# Designing a minibinder for NADH dehydrogenase subunit E

The target is NADH dehydrogenase subunit E from Anaerostipes, or possibly one domain of it: MNPRVDEILRFYERQGKPAGQEEILSALREIQEVLGCIPKAVQEEAALRLGVKPSFLAAFVKKYPGFKEVSEKYEVKVCTGPSCGAGKALEILRAVEAAGEEKERDQGISIKIVKGRCTRRCGKGPNLIINGVLHHHMTPEQAAGLIRRL

The starting design is a minibinder of 91 residues: GPESSREGKELLVEIFRDVKKDGDDEEFTENDVRLFIDIVFDVLGELGEFDEEAYELAMKLLRELMRGADEAAQEEIERFARERYREYKNQ

The two are predicted to dock like this:
């Protein structure tokens, strides 16, 4: 947890549970000022420490004007062409999907995965394209590592 | 104005749906419902979408949330909501 976010939550937690509307909204605004968004993992921690139902907090972050769950979005293309190590492409997809879900949940960075054909480099597969940069000879672990570093 | 915004009513339905969507196993407490009222009315007020029709829809949805509560709790929550709406109108 970001130390400044933890400090914010400690401050409001000390004021008693369950937190009132103003305390909840102030805490969320301060968190968003620090992180640029209110990621799902942070919402869950805030709900726990402020004594509010997680579904309420999630719904209100989603709907309240000015709050964001996501601060950045990336498109990641996984090469699934016939010559790109087709059996390993599925393992790569699963690894990228899992790492992407963690990334969005923990940091508010959304990963959109697109399947597609190789771009002239099928023989060096499995391939990923991230921000227009082609990565060759991917293992599931390497692909997940690239996502985690975004 | 004298006619509610369609957006305000649609926002209420979306918030209510999202609150119930997670399939929470826990029932809503009185405090959960008070918090719902506080935040929903604040959101509608800030958007300028909170008229009498939106209020009546909000009360209908709140009664659905409180279906399992005893009558005394329901009456107290409804009194709380009416007071909050009156506070909004006096601003």
């Amino acid at each position: 947890m970001n130390p400044r976010v933890d400090e914010i939550l400690r401050f409001y937690e000390r004021q008693g549970k369950p937190a009132g509307q103003e305390e909840i909204l102030s805490a969320l605004r301060e968190i968003q000022e620090v992180l640029g968004c209110i990621p799902k993992a942070v919402q869950e921690e805030a709900a726990l420490r402020l004594g509010v139902k997680p579904s309420f907090l999630a719904a209100f972050v989603k709907k309240y004007p000015g709050f964001k769950e996501v601060s950045e979005k990336y498109e990641v293309k996984v090469c699934t062409g016939p010559s790109c190590g087709a059996g390993k492409a599925l393992e790569i997809l699963r690894a990228v999907e899992a790492a992407g879900e963690e990334k969005e949940r923990d940091q508010g960075i959304s990963i959109k995965i697109v399947k597609g054909r190789c771009t002239r480099r099928c023989g060096k597969g499995p391939n990923l394209i991230i921000n227009g940069v082609l990565h060759h000879h991917m293992t599931p672990e390497q692909a997940a590592g690239l996502i985690r570093r975004l | 104005g004298p006619e509610s915004s369609r957006e305000g009513k649609e926002l209420l339905v979306e918030i209510f749906r999202d609150v119930k969507k997670d399939g929470d196993d826990e029932e809503f407490t009185e405090n959960d419902v008070r918090l719902f009222i506080d935040i929903v009315f604040d959101v509608l007020g800030e958007l300028g979408e909170f008229d009498e029709e939106a209020y009546e829809l909000a009360m209908k949805l709140l009664r659905e949330l409180m279906r399992g509560a005893d009558e005394a709790a329901q009456e107290e929550i409804e009194r709380f909501a009416r007071e909050r709406y009156r506070e909004y109108k006096n601003q």

The site combines a largely nonpolar surface (target I24, V52, F56, F60, Y64 and P65) with the positive charges of target K53, K62 and K63. Binder helix 1 faces K62 and K63, the following loop lies beside K53 and S55, and helix 2 runs from target P18 and Q21 to Y64 and P65.

All structures and effects described here are computational predictions, judged at the interface, and none is measured. Every replacement is in the binder, and each variant is compared with the current lead, which at first is the starting design.

## The loop and its flanks

What happens when D22M and D32R are made together? Predicted affinity falls. In the current lead, loop residue D22 rests against target S55, while D32 in helix 2 touches target F56 and forms a salt bridge with K53. The variant cannot be placed reliably on the target. An arginine facing K53 would turn attraction into repulsion, a plausible cause, though D22M may contribute.

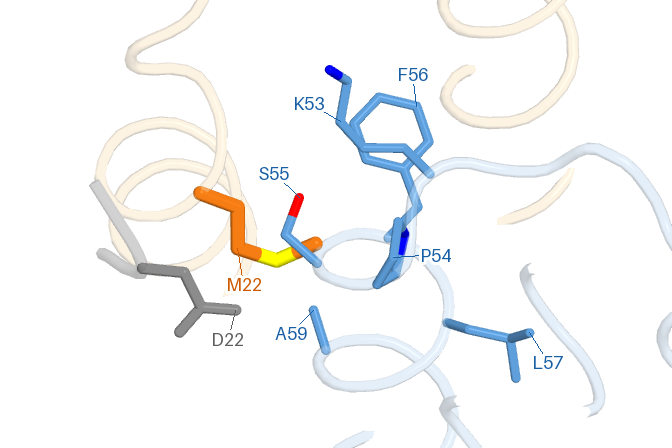
D22M near target K53, S55 and F56, with the variant laid onto the earlier pose; close-ups show the old side chain in gray, the new in orange and target residues in blue. These views use one predicted model apiece and draw its polar contacts as dashes; a bond that most other predictions lack is treated as absent in the text.

How does the binder respond to K21R with F28I? Predicted affinity stays about level, and the current lead is kept. Binder K21 in helix 1 has no stable partner, and the arginine ends up near the like charge of target K62. In the loop, F28 lies against target K53 and F56, whereas isoleucine reaches only K53. Binder D32 also loses its salt bridge. These apparent losses leave the neutral result unexplained.

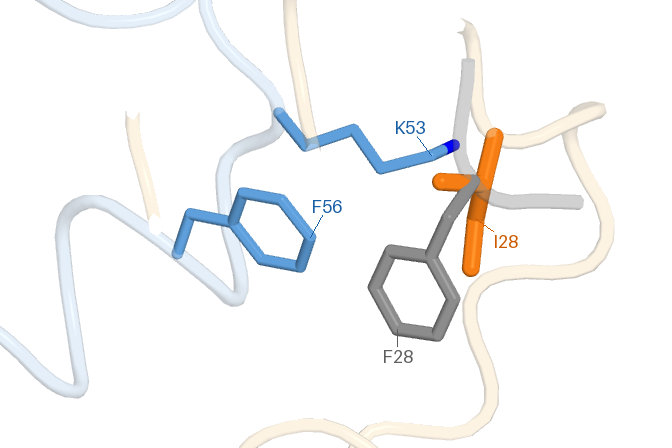
F28I beside target K53 and F56.

What do V19W and E27D do? The variant is less likely to bind, by the model. Binder V19 in helix 1 sits against target F56, and loop residue E27 only grazes target K53. With the replacements, no dependable pose emerges. Tryptophan may be too bulky for the valine's place, but its effect cannot be separated from that of the shorter acid.

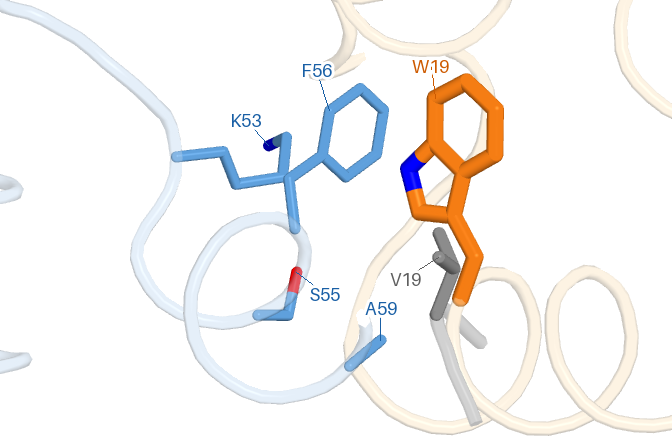
V19W near target S55, F56 and A59, with the variant laid onto the earlier pose.

What comes of pairing F28Y with N31H? Predicted affinity rises, and this variant becomes the current lead. Tyrosine keeps the phenylalanine's contacts with target K53 and F56. In helix 2, histidine touches target P18 as asparagine does, and adds a hydrogen bond to the backbone of target A19. Binder V19 also gains contact with target S55. The added hydrogen bond could explain the gain, although neither replacement is tested alone.

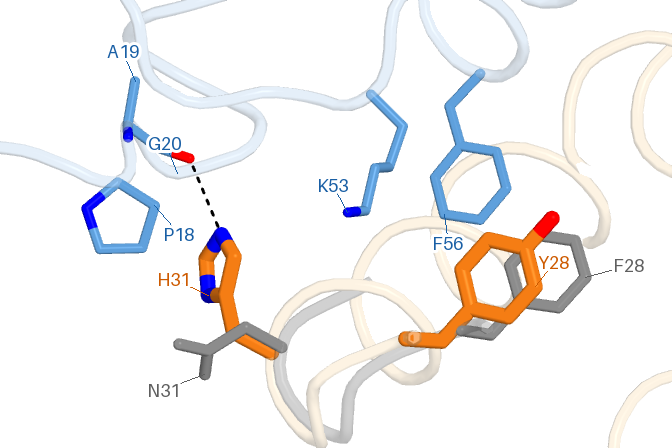
F28Y and N31H with target P18, A19, G20, K53 and F56.

## Helix 1 and other positions around the site

What is the effect of E14Y alone? Predicted affinity drops sharply. Binder E14 in helix 1 lies along target K63 and forms a salt bridge with it. Tyrosine removes the negative charge and adds a large ring, and the model no longer finds a convincing complex. Either the lost charge or the extra bulk could be responsible.

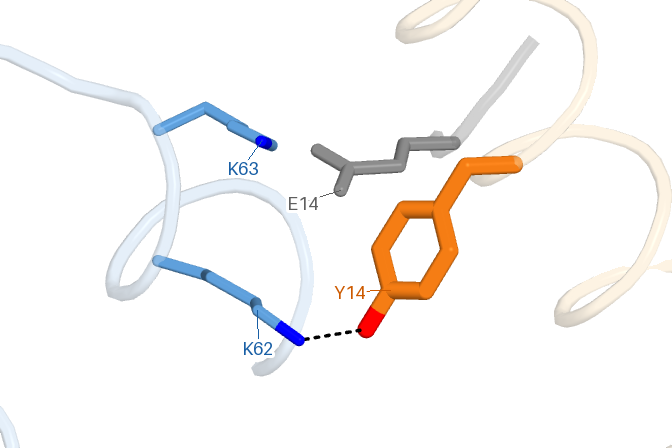
E14Y beside target K62 and K63.

How do V19N and L47W fare together? The variant is predicted to bind far more weakly. Binder V19 nestles against target S55 and F56, and L47 in helix 2 meets target P65. The variant's position on the target is uncertain, so its contacts cannot be read. A polar amide may suit F56 poorly, or tryptophan may crowd P65.

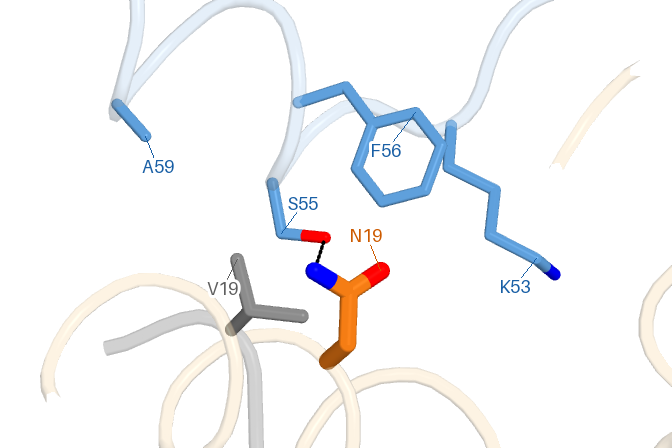
V19N near target K53, S55, F56 and A59.

What does Y28L change? Predicted affinity decreases. Binder Y28 spans target K53 and F56, but leucine keeps only K53, and binder V19 loses touch with target S55. An aromatic ring seems better able to reach both partners. Isoleucine also misses F56, yet comes out level alongside K21R, so the cost appears to depend on context.

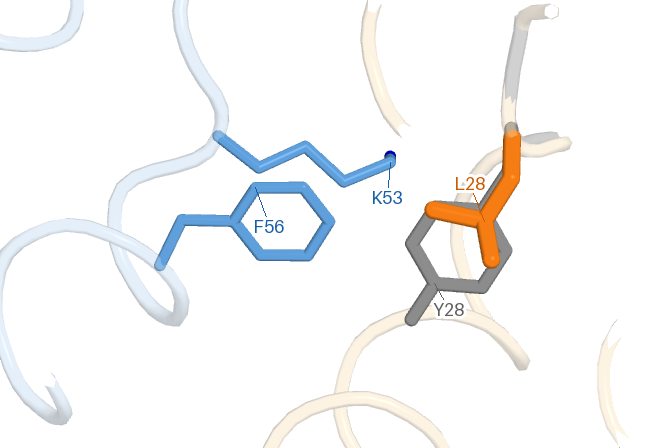
Y28L beside target K53 and F56.

What follows from E14D? Predicted affinity is essentially unchanged, and E14 stays. Aspartate is shorter by a methylene group, yet it still touches target K63 and keeps the salt bridge. This suggests that charge matters more here than exact length.

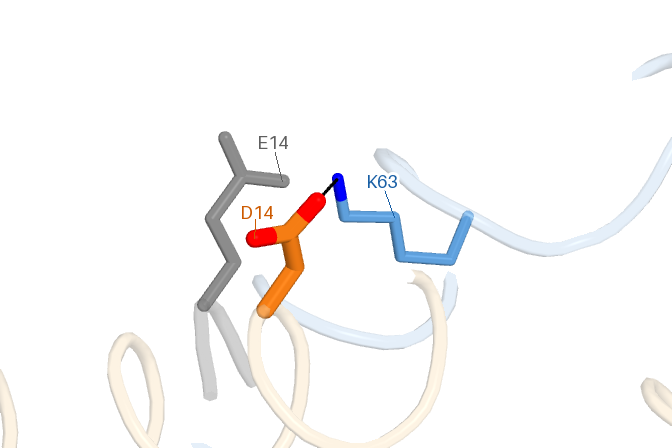
E14D beside target K63.

What about A54V, in helix 3? The variant is more likely to bind, by the model, and takes over as the current lead. Neither alanine nor valine at binder position 54 has a lasting contact with the target, so the contacts do not explain the gain. Valine might improve packing within the binder, but that is conjecture.

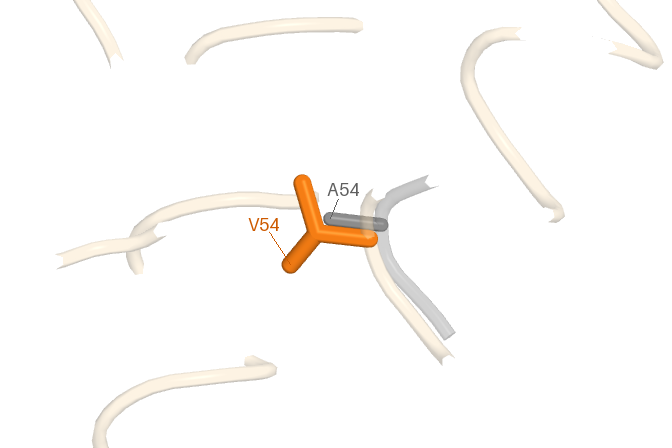
A54V, with no target residue close enough to be drawn.

What happens with D18H and I39T? Predicted affinity falls steeply. Binder D18 in helix 1 forms a salt bridge with target K62, which histidine merely brushes. In helix 2, I39 lies against target Q21 and F60; threonine hydrogen-bonds to Q21 and touches F60 and Y64. The new hydrogen bond does not rescue the pair. The loss may come from the missing charge, from a smaller and more polar group beside F60, or from both.

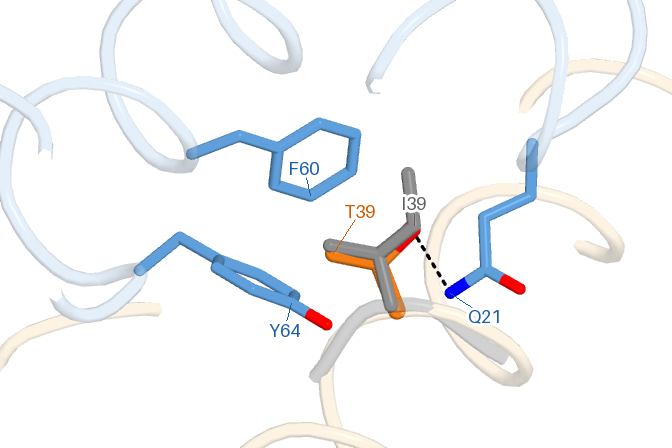
I39T among target Q21, F60 and Y64.

## Helix 2 and the target's aromatic residues

What results from V33A with D42W, both in helix 2? Predicted affinity increases greatly, making this the current lead. Binder position 33 has no regular target partner before or after. Binder D42 touches and hydrogen-bonds to target Y64, whereas tryptophan lies against both Y64 and P65. Its broad ring plausibly suits these ring-shaped side chains better than a small acid does.

Other contacts shift too. Binder D18 settles against target K62, the backbone of binder V19 hydrogen-bonds to target S55, and binder L35 moves from target Q21 to G20. Binder L11 and F36 draw back from target K63 and F56, respectively.

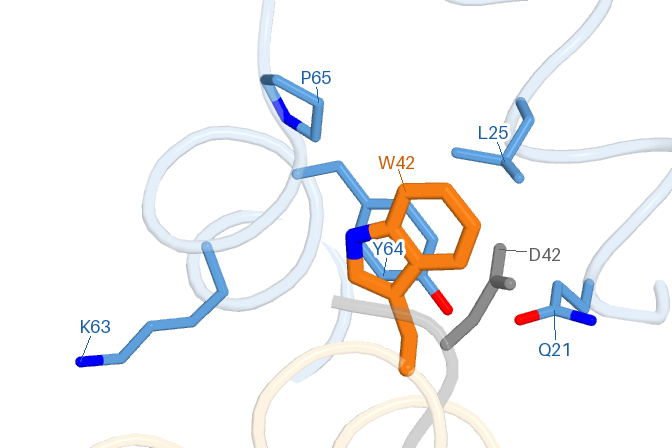
D42W near target Q21, K63, Y64 and P65.

What does W42D do while A33 stays in place? The variant is much less likely to bind, by the model. Aspartate hydrogen-bonds to target Q21 and Y64 and still touches Y64, but the contact with P65 is gone. Binder D38 gains a backbone hydrogen bond to target Q21 and binder V43 meets Y64, while binder E14 and L35 lose their packing with target K63 and G20.

This reversal isolates position 42 and points to tryptophan as the main source of the preceding gain. Covering Y64 and P65 appears to be worth more than the hydrogen bonds, so W42 is kept.

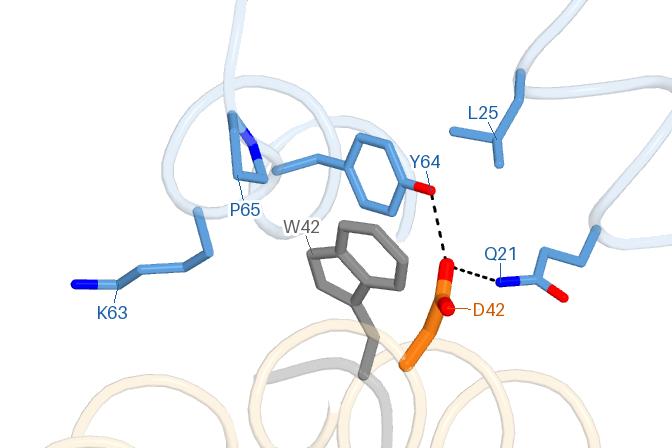
W42D near target Q21, K63, Y64 and P65.

How does F36H combined with L65F perform? Predicted affinity decreases markedly. Binder F36 in helix 2 only skims target F56, while histidine sits against it, as binder I39 now does too. Binder position 65, in helix 3, has no consistent target contact in either form. However, binder Y28 loses both target K53 and F56, and the hydrogen bond from binder V19 to target S55 disappears. Either replacement may disturb the packing that holds the loop in place.

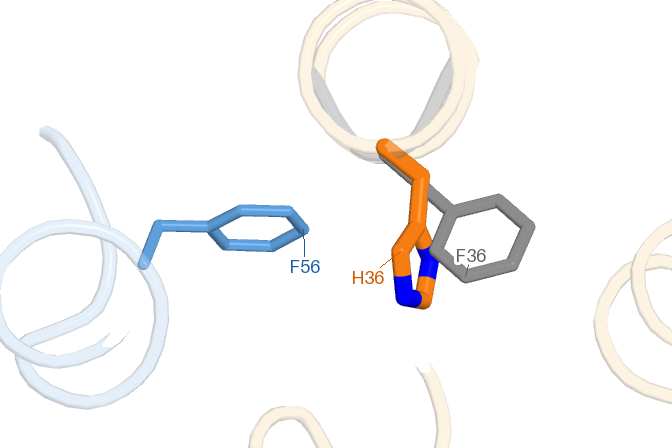
F36H beside target F56.

## The target's lysines

What is the outcome of D18E with K89L? Predicted affinity hardly moves, and neither replacement is carried forward. Binder D18 touches target K62 and forms salt bridges with K62 and K63. Glutamate keeps its hold on K62 and reaches target A59, but gives up the K63 bridge, and binder E14 no longer lies along K63. Binder position 89, in helix 4, has no steady partner either way. An acid of either length seems able to serve K62.

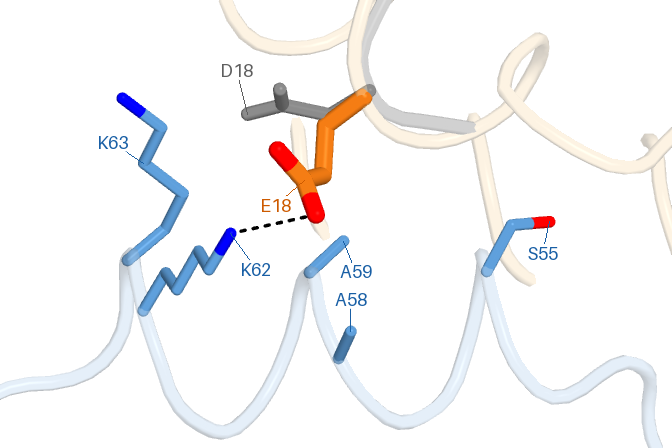
D18E near target A59, K62 and K63.

How does E14A affect the interface? Predicted affinity falls a long way. In the current lead, E14 forms salt bridges with target K62 and K63 and rests against K63; alanine holds neither. Binder E26 also loses contact with target K53, and binder L35 with target G20. Since alanine adds no bulk and aspartate is tolerated earlier, the negative charge is probably what this position supplies.

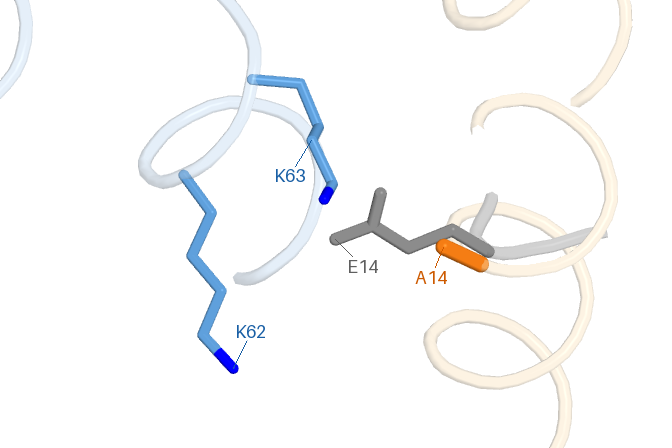
E14A beside target K62 and K63.

What does E14Y do now that V54, A33 and W42 are present? Again, the variant is predicted to bind much more weakly. Tyrosine cannot reproduce the glutamate's salt bridges with target K62 and K63, and no trustworthy pose is found. The gains elsewhere apparently do not relieve the need for an acid here.

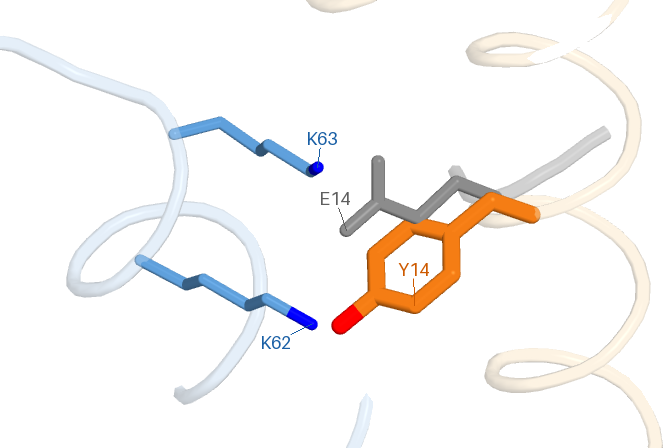
E14Y near target K62 and K63, with the variant laid onto the earlier pose.

What comes of E27K with F50M, both in loops? The variant is about as likely to bind, by the model, and the current lead stands. Binder residue 27 hydrogen-bonds to target K53 through its own backbone, and lysine preserves this bond, which may be why the charge reversal is tolerated. At binder position 50, neither side chain engages the target consistently.

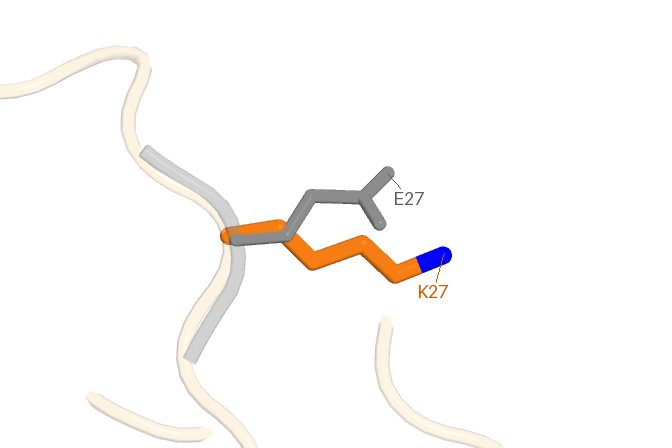
E27K, with no target residue close enough to be drawn.

What happens when E26Q and D32N turn acids into amides? Predicted affinity drops substantially. Binder E26 in the loop leans on target K53, while binder D32 forms a salt bridge with that lysine and touches target F56. The variant has no well-defined pose. Amides keep nearly the same shape, so lost negative charge near K53 is the likely cause, though the share of each replacement is unknown.

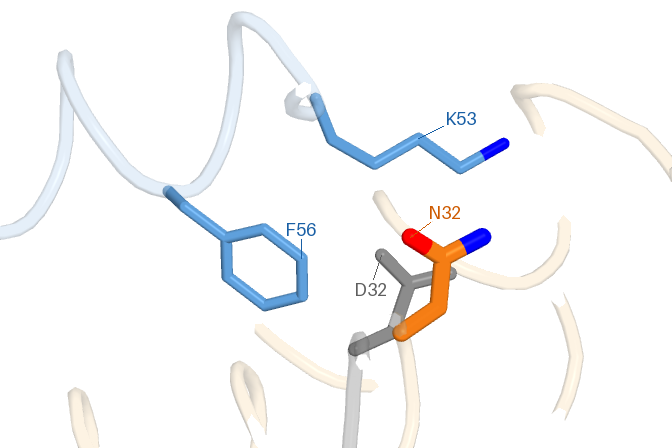
D32N beside target K53 and F56.

## The whole interface

The best design overall carries F28Y, N31H, V33A, D42W and A54V. It is predicted to bind far more tightly than the starting design, and its interface is modelled with confidence.

Its sequence is: GPESSREGKELLVEIFRDVKKDGDDEEYTEHDARLFIDIVFWVLGELGEFDEEVYELAMKLLRELMRGADEAAQEEIERFARERYREYKNQ

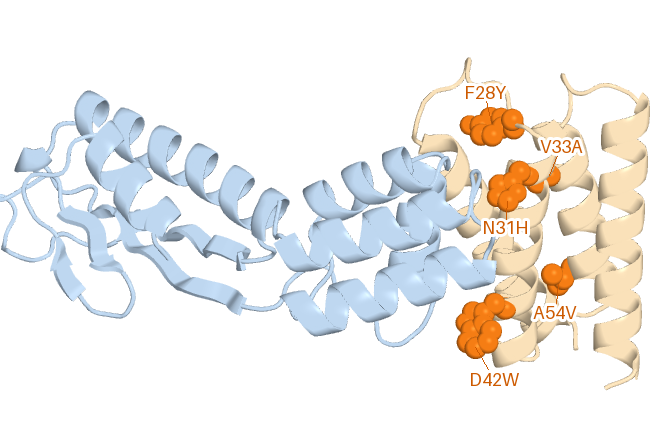
The final complex, with the target in pale blue, the binder in pale orange and side chains that differ from the start as orange spheres.

The predictions favor acids facing the target's lysines. The clearest case is binder position 14, where glutamate or aspartate serves target K63. An acid at binder 18 beside target K62, and acids at 26 and 32 beside target K53, also appear useful, though that evidence comes from paired replacements.

They also favor aromatic rings at particular spots: above all tryptophan at binder 42, against target Y64 and P65, and tyrosine at 28, across target K53 and F56. Binder H31, adopted together with Y28, reaches target P18 and the A19 backbone. Binder V19, L35 and I39 provide medium-sized nonpolar side chains around target F56 and F60, although L35 is never varied. Binder V54 helps for reasons the contacts do not show.

The replacements to avoid, by these predictions, are alanine or tyrosine at 14, leucine at 28 and aspartate at 42. With less certainty, the same goes for removing the negative charge at 18, 26 or 32, putting a bulky or polar residue at 19, and introducing polar side chains at 36 or 39.